Q: What chemical problem does the flagellar protein FliJ, from Pseudomonadota, pose for a minibinder?

A: The site is helical and mixes hydrophobic side chains with charges and glutamines. A binder must cover the oily patches without burying polar groups unpartnered. All structures and effects here come from computational prediction, not measurement.

Q: The target sequence is: MSRSRKLNPVIDMARKATENELIKLGESNALLQQEQTQLDDLIGYRQEYLNRFRQDDPTLMSAKKALDLRGFLAQLDQAIHAQQVQVTQSQARVQSQQKNWLQAKNKEQAIDTLMARYKNDEMQQQQRHEQRENDEHTNAMWLRQHKDQ

The starting binder, our initial template, is: SEYYVTMRREGNRYPALVRREDEREPKEARANVVYQGDQVYLVVKVGDRIGVFVMPASELTEEVIREGLKAVA

The two are predicted to dock like this:
């Protein structure tokens, strides 16, 4: 068995590992997108609430209205902060999974490169072997043709 | 006031139906579920009104989401 063919199970395992890490990375990215969309929703709700509040006459705000606004914003801002933490954690998970995928891809590439070198070496050795056989055959024919002279 | 909120899971954004206890017909709404440690913020938008409800995370199970939950504003 040639050296290049002995690497077939190794490259197969490396390719499978790379594909598995890519799947995990895709899942991580999808979850990050979901968390970011939720954060955007909450921020939008906050802006919508404030816009409606400002459409009322701002110089005639009652003490009750001001307290209600403060209470609502306190709770919504707590939810926004909690969601910001989720986005940050999800971003970190994507970055960690990107490193995992890159490590698998680099290992796969290294094995590919090694296989390519072995295949090239084997091909060059075969070409040199075939050239010697062709030269010997040609010399033998020439010698037979010119032996009697 | 007491509200009944039923949700259909679509990631962390839920199409929802909200009915006040003293109302007969539910209204279409959107619910966002935000986890923080052992607590959950349930942010519900009905038309142009927005409410925030807080509960223990242990109380927001898949069965409760499907069957509805009672929230107090």
């Amino acid at each position: 068995m040639s050296r290049s063919r002995k690497l077939n199970p190794v490259i197969d395992m490396a390719r499978k590992a790379t594909e598995n890490e890519l799947i995990k990375l895709g899942e991580s990215n999808a979850l990050l997108q979901q968390e970011q969309t939720q954060l955007d929703d909450l921020i939008g709700y906050r802006q919508e609430y404030l816009n409606r509040f400002r459409q009322d006459d701002p110089t005639l705000m009652s003490a009750k209205k001001a307290l209600d606004l403060r209470g609502f914003l306190a709770q919504l801002d707590q939810a926004i902060h909690a969601q910001q933490v989720q986005v940050t954690q999800s971003q970190a998970r994507v970055q960690s999974q990107q490193k995992n995928w890159l490590q698998a891809k680099n290992k796969e590439q290294a094995i590919d490169t090694l296989m390519a070198r072995y295949k090239n070496d084997e091909m060059q050795q075969q070409q040199r072997h075939e050239q010697r056989e062709n030269d010997e055959h040609t010399n033998a024919m020439w010698l037979r043709q010119h032996k009697d002279q | 006031s007491e509200y009944y909120v039923t949700m259909r899971r679509e990631g962390n954004r839920y199409p929802a139906l909200v009915r006040r206890e003293d109302e007969r017909e539910p209204k279409e709404a959107r619910a966002n579920v935000v986890y923080q440690g052992d607590q959950v913020y349930l942010v519900v938008k009905v038309g142009d009104r927005i409410g925030v409800f807080v509960m223990p995370a242990s109380e927001l199970t898949e069965e409760v989401i499907r069957e509805g939950l009672k929230a107090v504003a």

Replacements are always in the binder. What do Y41→F and V43→K do?

A: This mutant is predicted to be strongly deleterious, with no reliable binding arrangement. In the template, V43 rests on the target's L42 and Y45, so lysine may bury a charge, though the replacements are not separated.

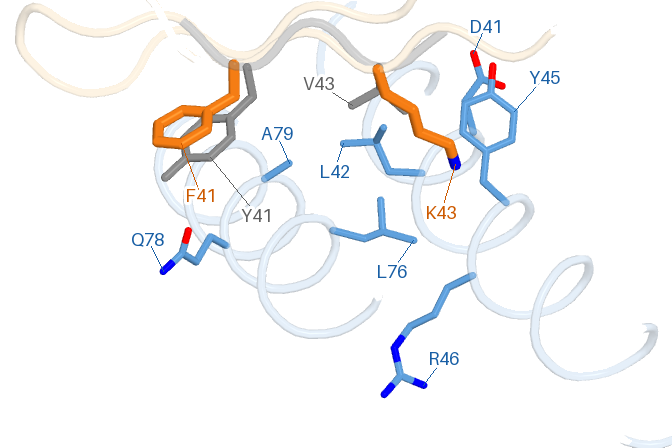
Y41→F and V43→K overlaid on the template's pose near target L42, Y45, Q78 and A79, with old side chains gray, new ones orange and target residues blue. Dashes in these pictures mark polar contacts in a single prediction; only those that persist from model to model count as bonds in the text.

Q: What about R30→K, Q36→N and D48→N?

A: The predicted effect is neutral. Positions 30 and 48 lose salt bridges to the target's D41 and R52, while N36 still meets target A82. Either those bridges are individually modest, or new packing by binder V34 compensates.

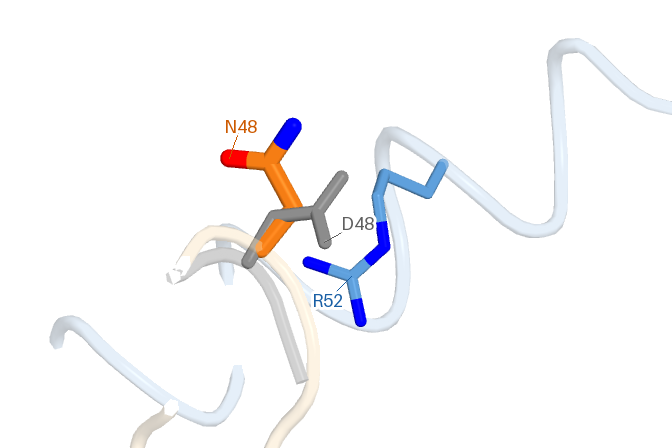
D48→N beside target R52.

Q: And V33→T, V34→I, Y41→Q and D48→E?

A: Together they are predicted to be deleterious. Positions 33 and 48 keep their contacts, and I34 reaches more of the target. Q41, however, loses the tyrosine's packing and hydrogen bond with target Q78, so the missing ring is a plausible cause.

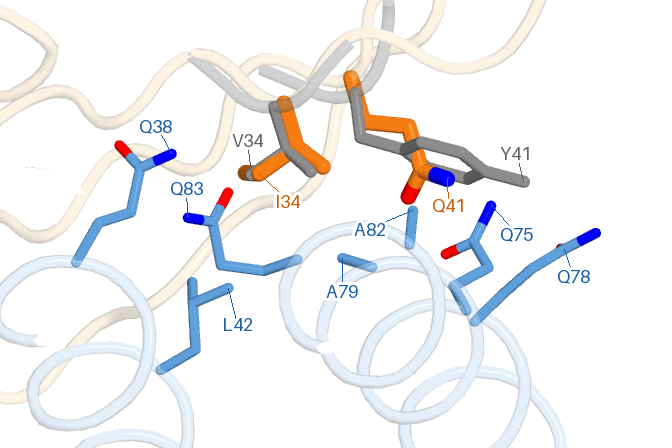
V34→I and Y41→Q near target Q38, L42, Q78, A79 and A82.

Q: How do Q36→L, Y41→W and K45→N fare?

A: They are predicted to be severely deleterious, leaving no trustworthy complex. Tryptophan might crowd the target's Q78 and A79, and asparagine cannot reproduce K45's salt bridge to target E48.

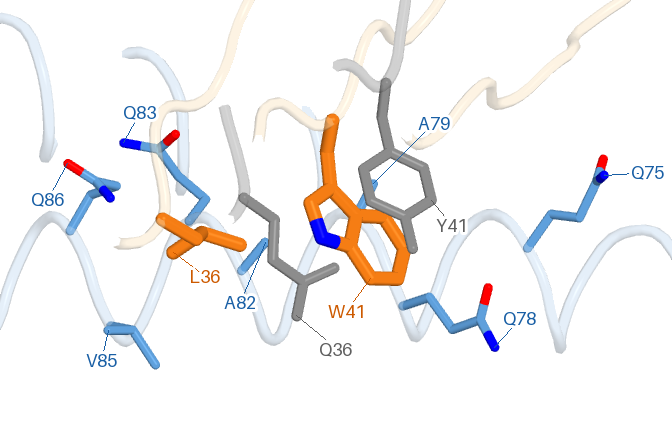
Y41→W and Q36→L overlaid on the template's pose near target Q78, A79 and A82.

Q: What if Y35→R accompanies Y41→F?

A: That is predicted to be neutral. Position 35 only grazes the target either way. F41 loses the hydrogen bond but still lies against target Q78 and A79. The hydroxyl seems dispensable, which points to V43→K as the earlier problem.

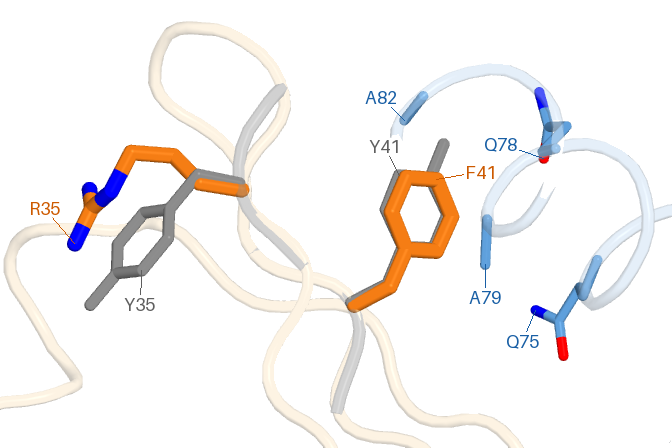
Y41→F and Y35→R near target Q78, A79 and A82.

Q: And Y35→R with D48→E?

A: The prediction is neutral. R35 stays peripheral, and the longer acid at loop position 48 keeps the salt bridge to target R52, although the backbone hydrogen bond goes.

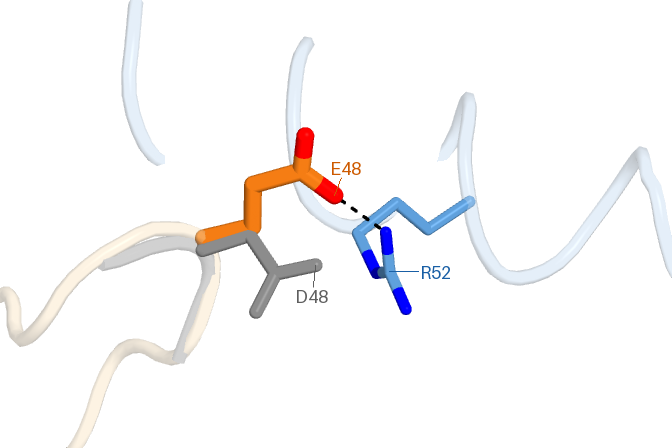
D48→E beside target R52.

Q: What follows from N12→D and K45→I?

A: A strongly deleterious effect is predicted, with no dependable placement. Binder N12 hydrogen-bonds to target E35, which aspartate could repel. Isoleucine also removes the charge that pairs with target E48.

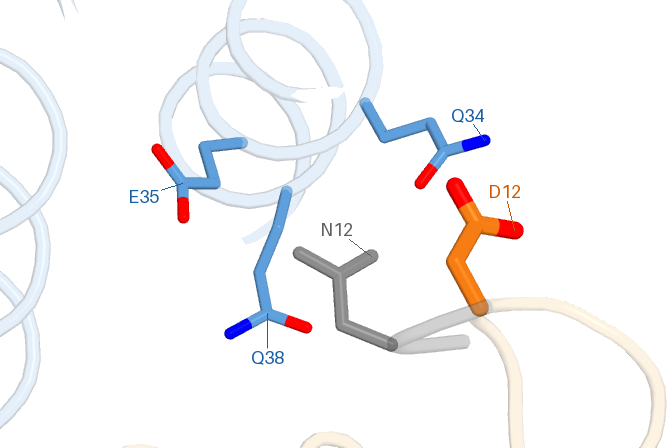
N12→D near target Q34, E35 and Q38.

Q: What about K45→L with I50→V?

A: This mutant is predicted to be deleterious. L45 still touches the target's Y45 but cannot pair with its E48, while the smaller V50 retains target Y45 and F72. Lysine may suit position 45 by offering both a hydrocarbon stem and a charged tip.

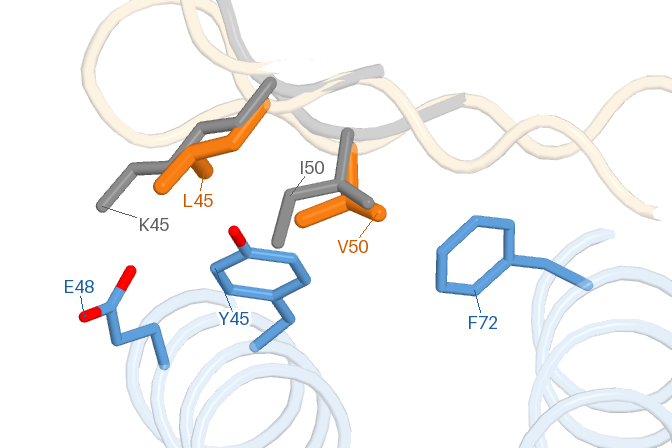
I50→V and K45→L near target Y45, E48 and F72.

Q: And R49→G with V52→L?

A: These are predicted to be neutral. Position 49 has no persistent target contact, and leucine covers the same target residues as valine: F72, Q75 and L76.

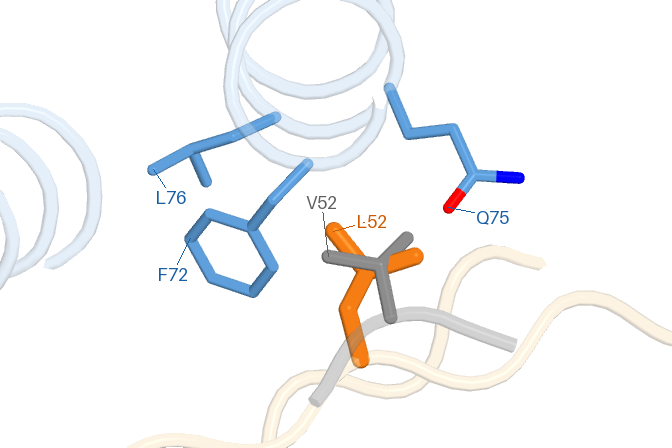
V52→L against target F72, Q75 and L76.

Q: What happens with K45→D and V52→A?

A: The pair is predicted to be highly deleterious, and no credible complex emerges. Aspartate would face target E48 with a like charge, while alanine offers less surface to target F72 and L76.

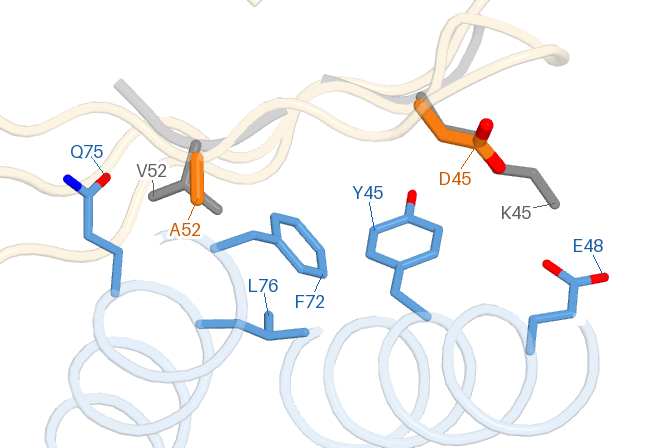
V52→A and K45→D near target Y45, E48, F72 and L76.

Q: And N12→S, R13→K and V52→A?

A: Here the predicted effect is neutral. S12 lets go of the target, and K13 forms a salt bridge with target E35 instead of D41. A52 loses target L76 but keeps F72 and Q75. Since alanine is tolerated here, K45→D probably drove the preceding result.

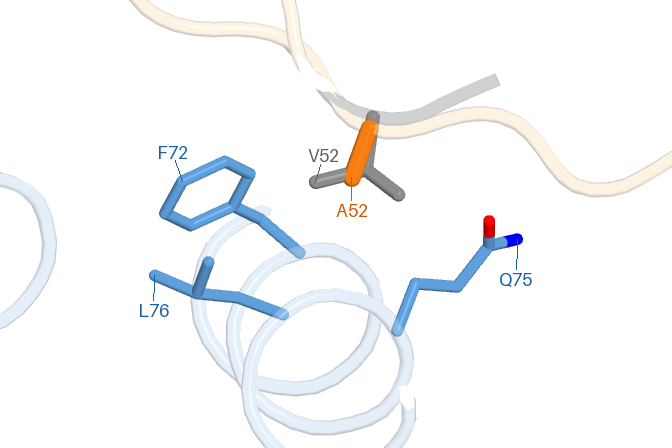
V52→A beside target F72, Q75 and L76.

Q: What do N32→A, Y35→F, Q36→P and Y41→L do?

A: They are predicted to be strongly deleterious, with no convincing binding mode. Alanine cannot make N32's hydrogen bonds to target Q38, D41 and Y45. Proline may also distort the binder's strand, and leucine removes the ring at 41, so the cause is unresolved.

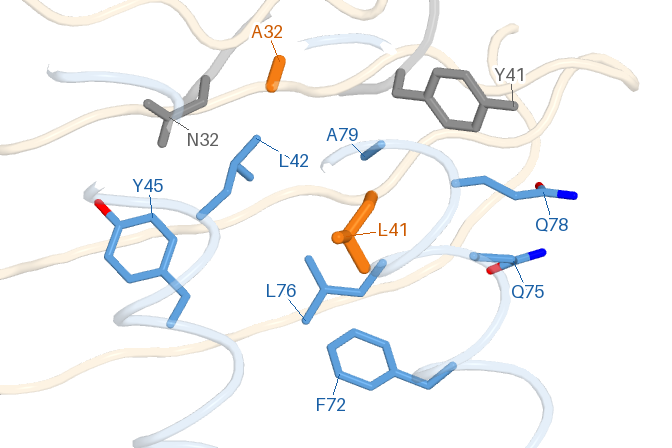
N32→A and Y41→L near target L42, Y45, Q78 and A79.

Q: How about Q39→R, Y41→F and V52→I?

A: This mutant is predicted to be beneficial and becomes the template. Position 39, previously out of contact, now hydrogen-bonds to target Q78, while F41 packs against Q78 and A79. I52 keeps valine's partners. Arginine may take over the lost hydroxyl's role, but its contribution is not isolated.

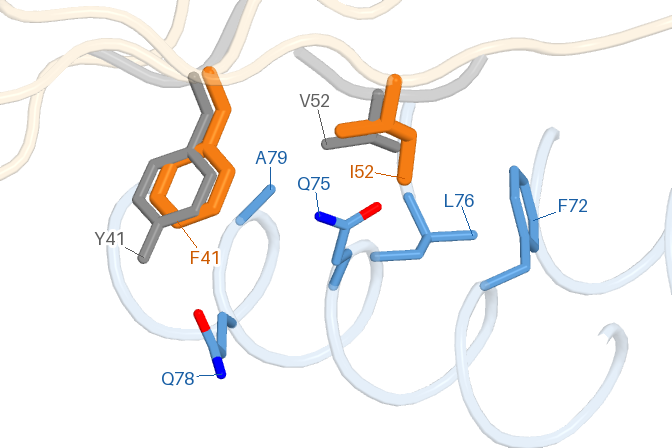
V52→I and Y41→F near target F72, Q75, L76, Q78 and A79.

Q: From there, what about R13→Q and N32→D?

A: The predicted result is sharply deleterious, without a reliable pose. Glutamine gives up R13's salt bridge to target D41. Aspartate at 32 would set a negative charge beside that same acid and lose asparagine's hydrogen-bond donor.

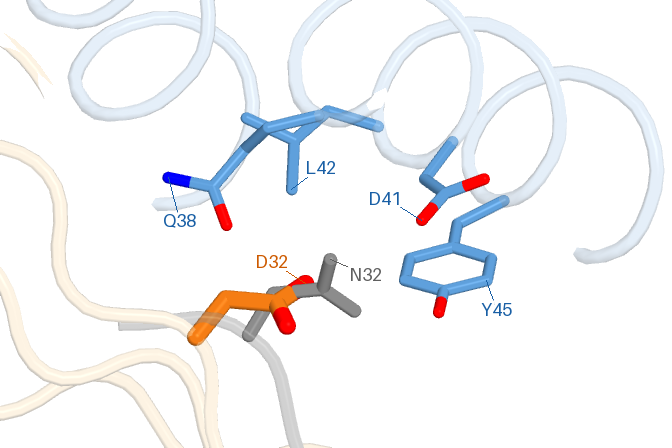
N32→D overlaid on the template's pose near target Q38, D41, L42 and Y45.

Q: And F41→Y with I50→R?

A: They are predicted to be strongly deleterious, leaving the binder's placement uncertain. Tyrosine was accommodated at the start, so arginine is the likelier cause: it puts a long, charged chain where I50 packs on target Y45 and F72.

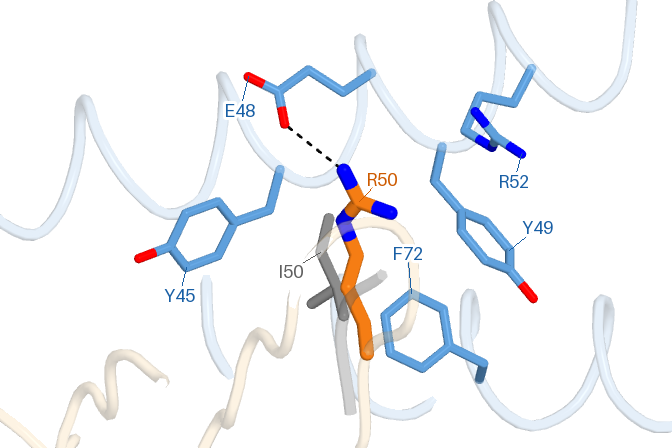
I50→R near target Y45, E48, R52 and F72.

Q: What comes of V34→A and Y35→M?

A: A beneficial effect is predicted, and both enter the template. A34 keeps only target A79 from valine's broad footprint, and M35 merely brushes target A82. Binder R30 and N32 gain packing on target D41 and L42, respectively, but the contacts do not clearly explain the improvement.

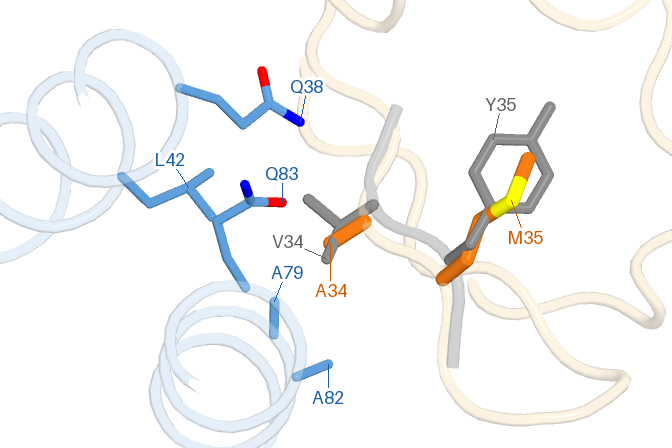
V34→A and Y35→M near target Q38, L42, A79, A82 and Q83.

Q: And T6→D, L17→R, A34→V and V43→L?

A: The combination is predicted to be beneficial, and all are carried forward. Positions 6 and 17 make no lasting target contact. V34 again reaches target L42, A82 and Q83, while L43 keeps target L42 and Y45 but loses L76. Fuller hydrophobic packing may help, though valine cannot take sole credit, since the previous mutant improved without it.

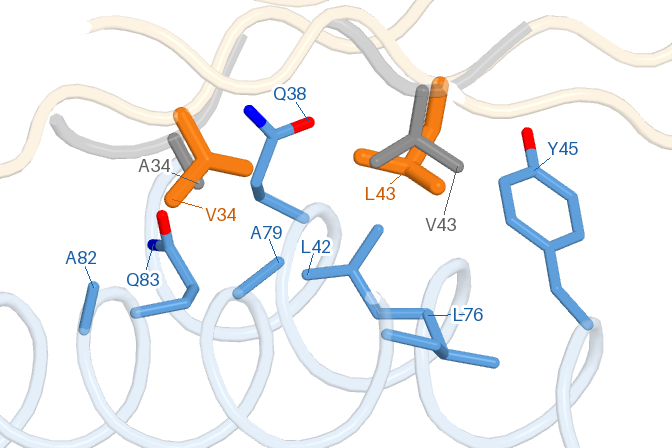
A34→V and V43→L near target L42, Y45, A79, A82 and Q83.

Q: What about R30→Y and R39→H?

A: These are predicted to be deleterious. Y30 loses arginine's salt bridge to target D41 and hydrogen bond to target Y45, and H39 no longer reaches target Q78. Because lysine at 30 was tolerated earlier without the bridge, the loss at 39 may matter, though R30 makes more contacts in this template.

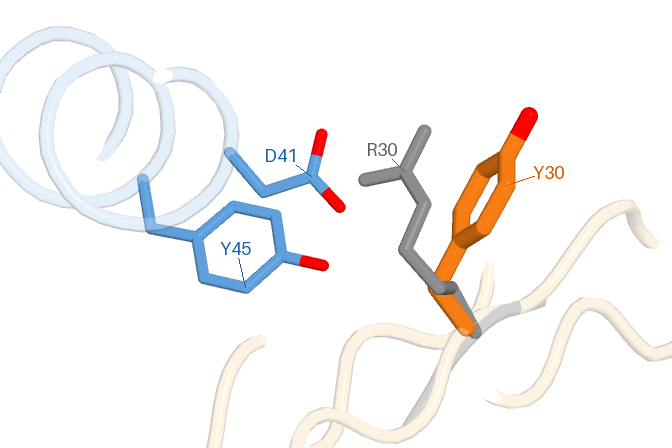
R30→Y near target D41 and Y45.

Q: And D6→E with D48→E?

A: The prediction is neutral. Both retain their charge; position 6 stays off the interface, and 48 now only skims target R52 with either acid.

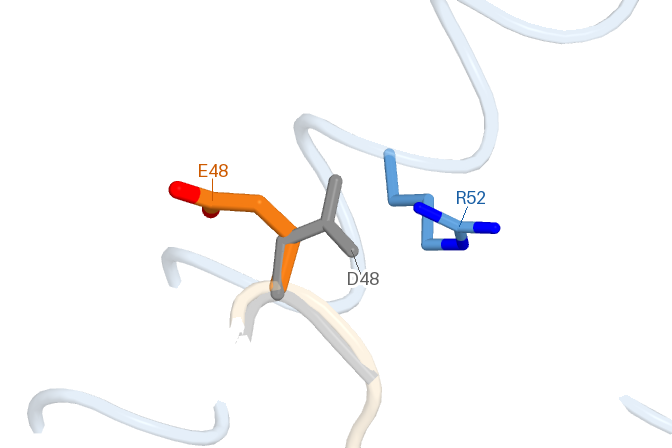
D48→E near target R52.

Q: Which design is best overall?

A: The template carrying T6→D, L17→R, Y35→M, Q39→R, Y41→F, V43→L and V52→I. It is predicted to be far better than the start, with a confidently modelled interface.

Its sequence is: SEYYVDMRREGNRYPARVRREDEREPKEARANVVMQGDRVFLLVKVGDRIGIFVMPASELTEEVIREGLKAVA

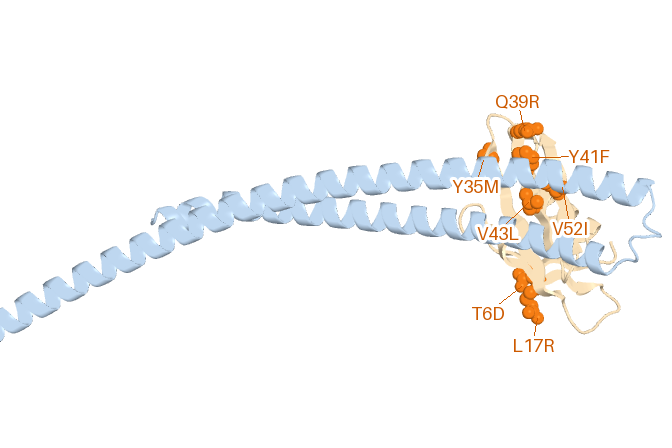
The final complex, with the target pale blue, the binder pale orange and side chains that differ from the start as orange spheres.

Q: What does this target want from a binder?

A: The predictions favor hydrophobic strands flanked by matched polar groups. Binder positions 43 and 50 suit aliphatic side chains over the target's L42, Y45 and F72, with valine at 34 and isoleucine at 52 extending the patch, although both tolerate alanine. Position 41 suits phenylalanine or tyrosine against target Q78 and A79.

Among polar binder residues, the predictions favor N32 for target Q38, D41 and Y45, K45 for target E48, and R39 for target Q78. R13 and R30 pair with target D41, though each tolerates lysine. Positions 35 and 48 are permissive.

Mutants with a positive charge at 43 or 50, an acid at 12, 32 or 45, or any substitute tried for K45 all fare worse. Those replacements came in combinations, so they are cautions rather than isolated effects.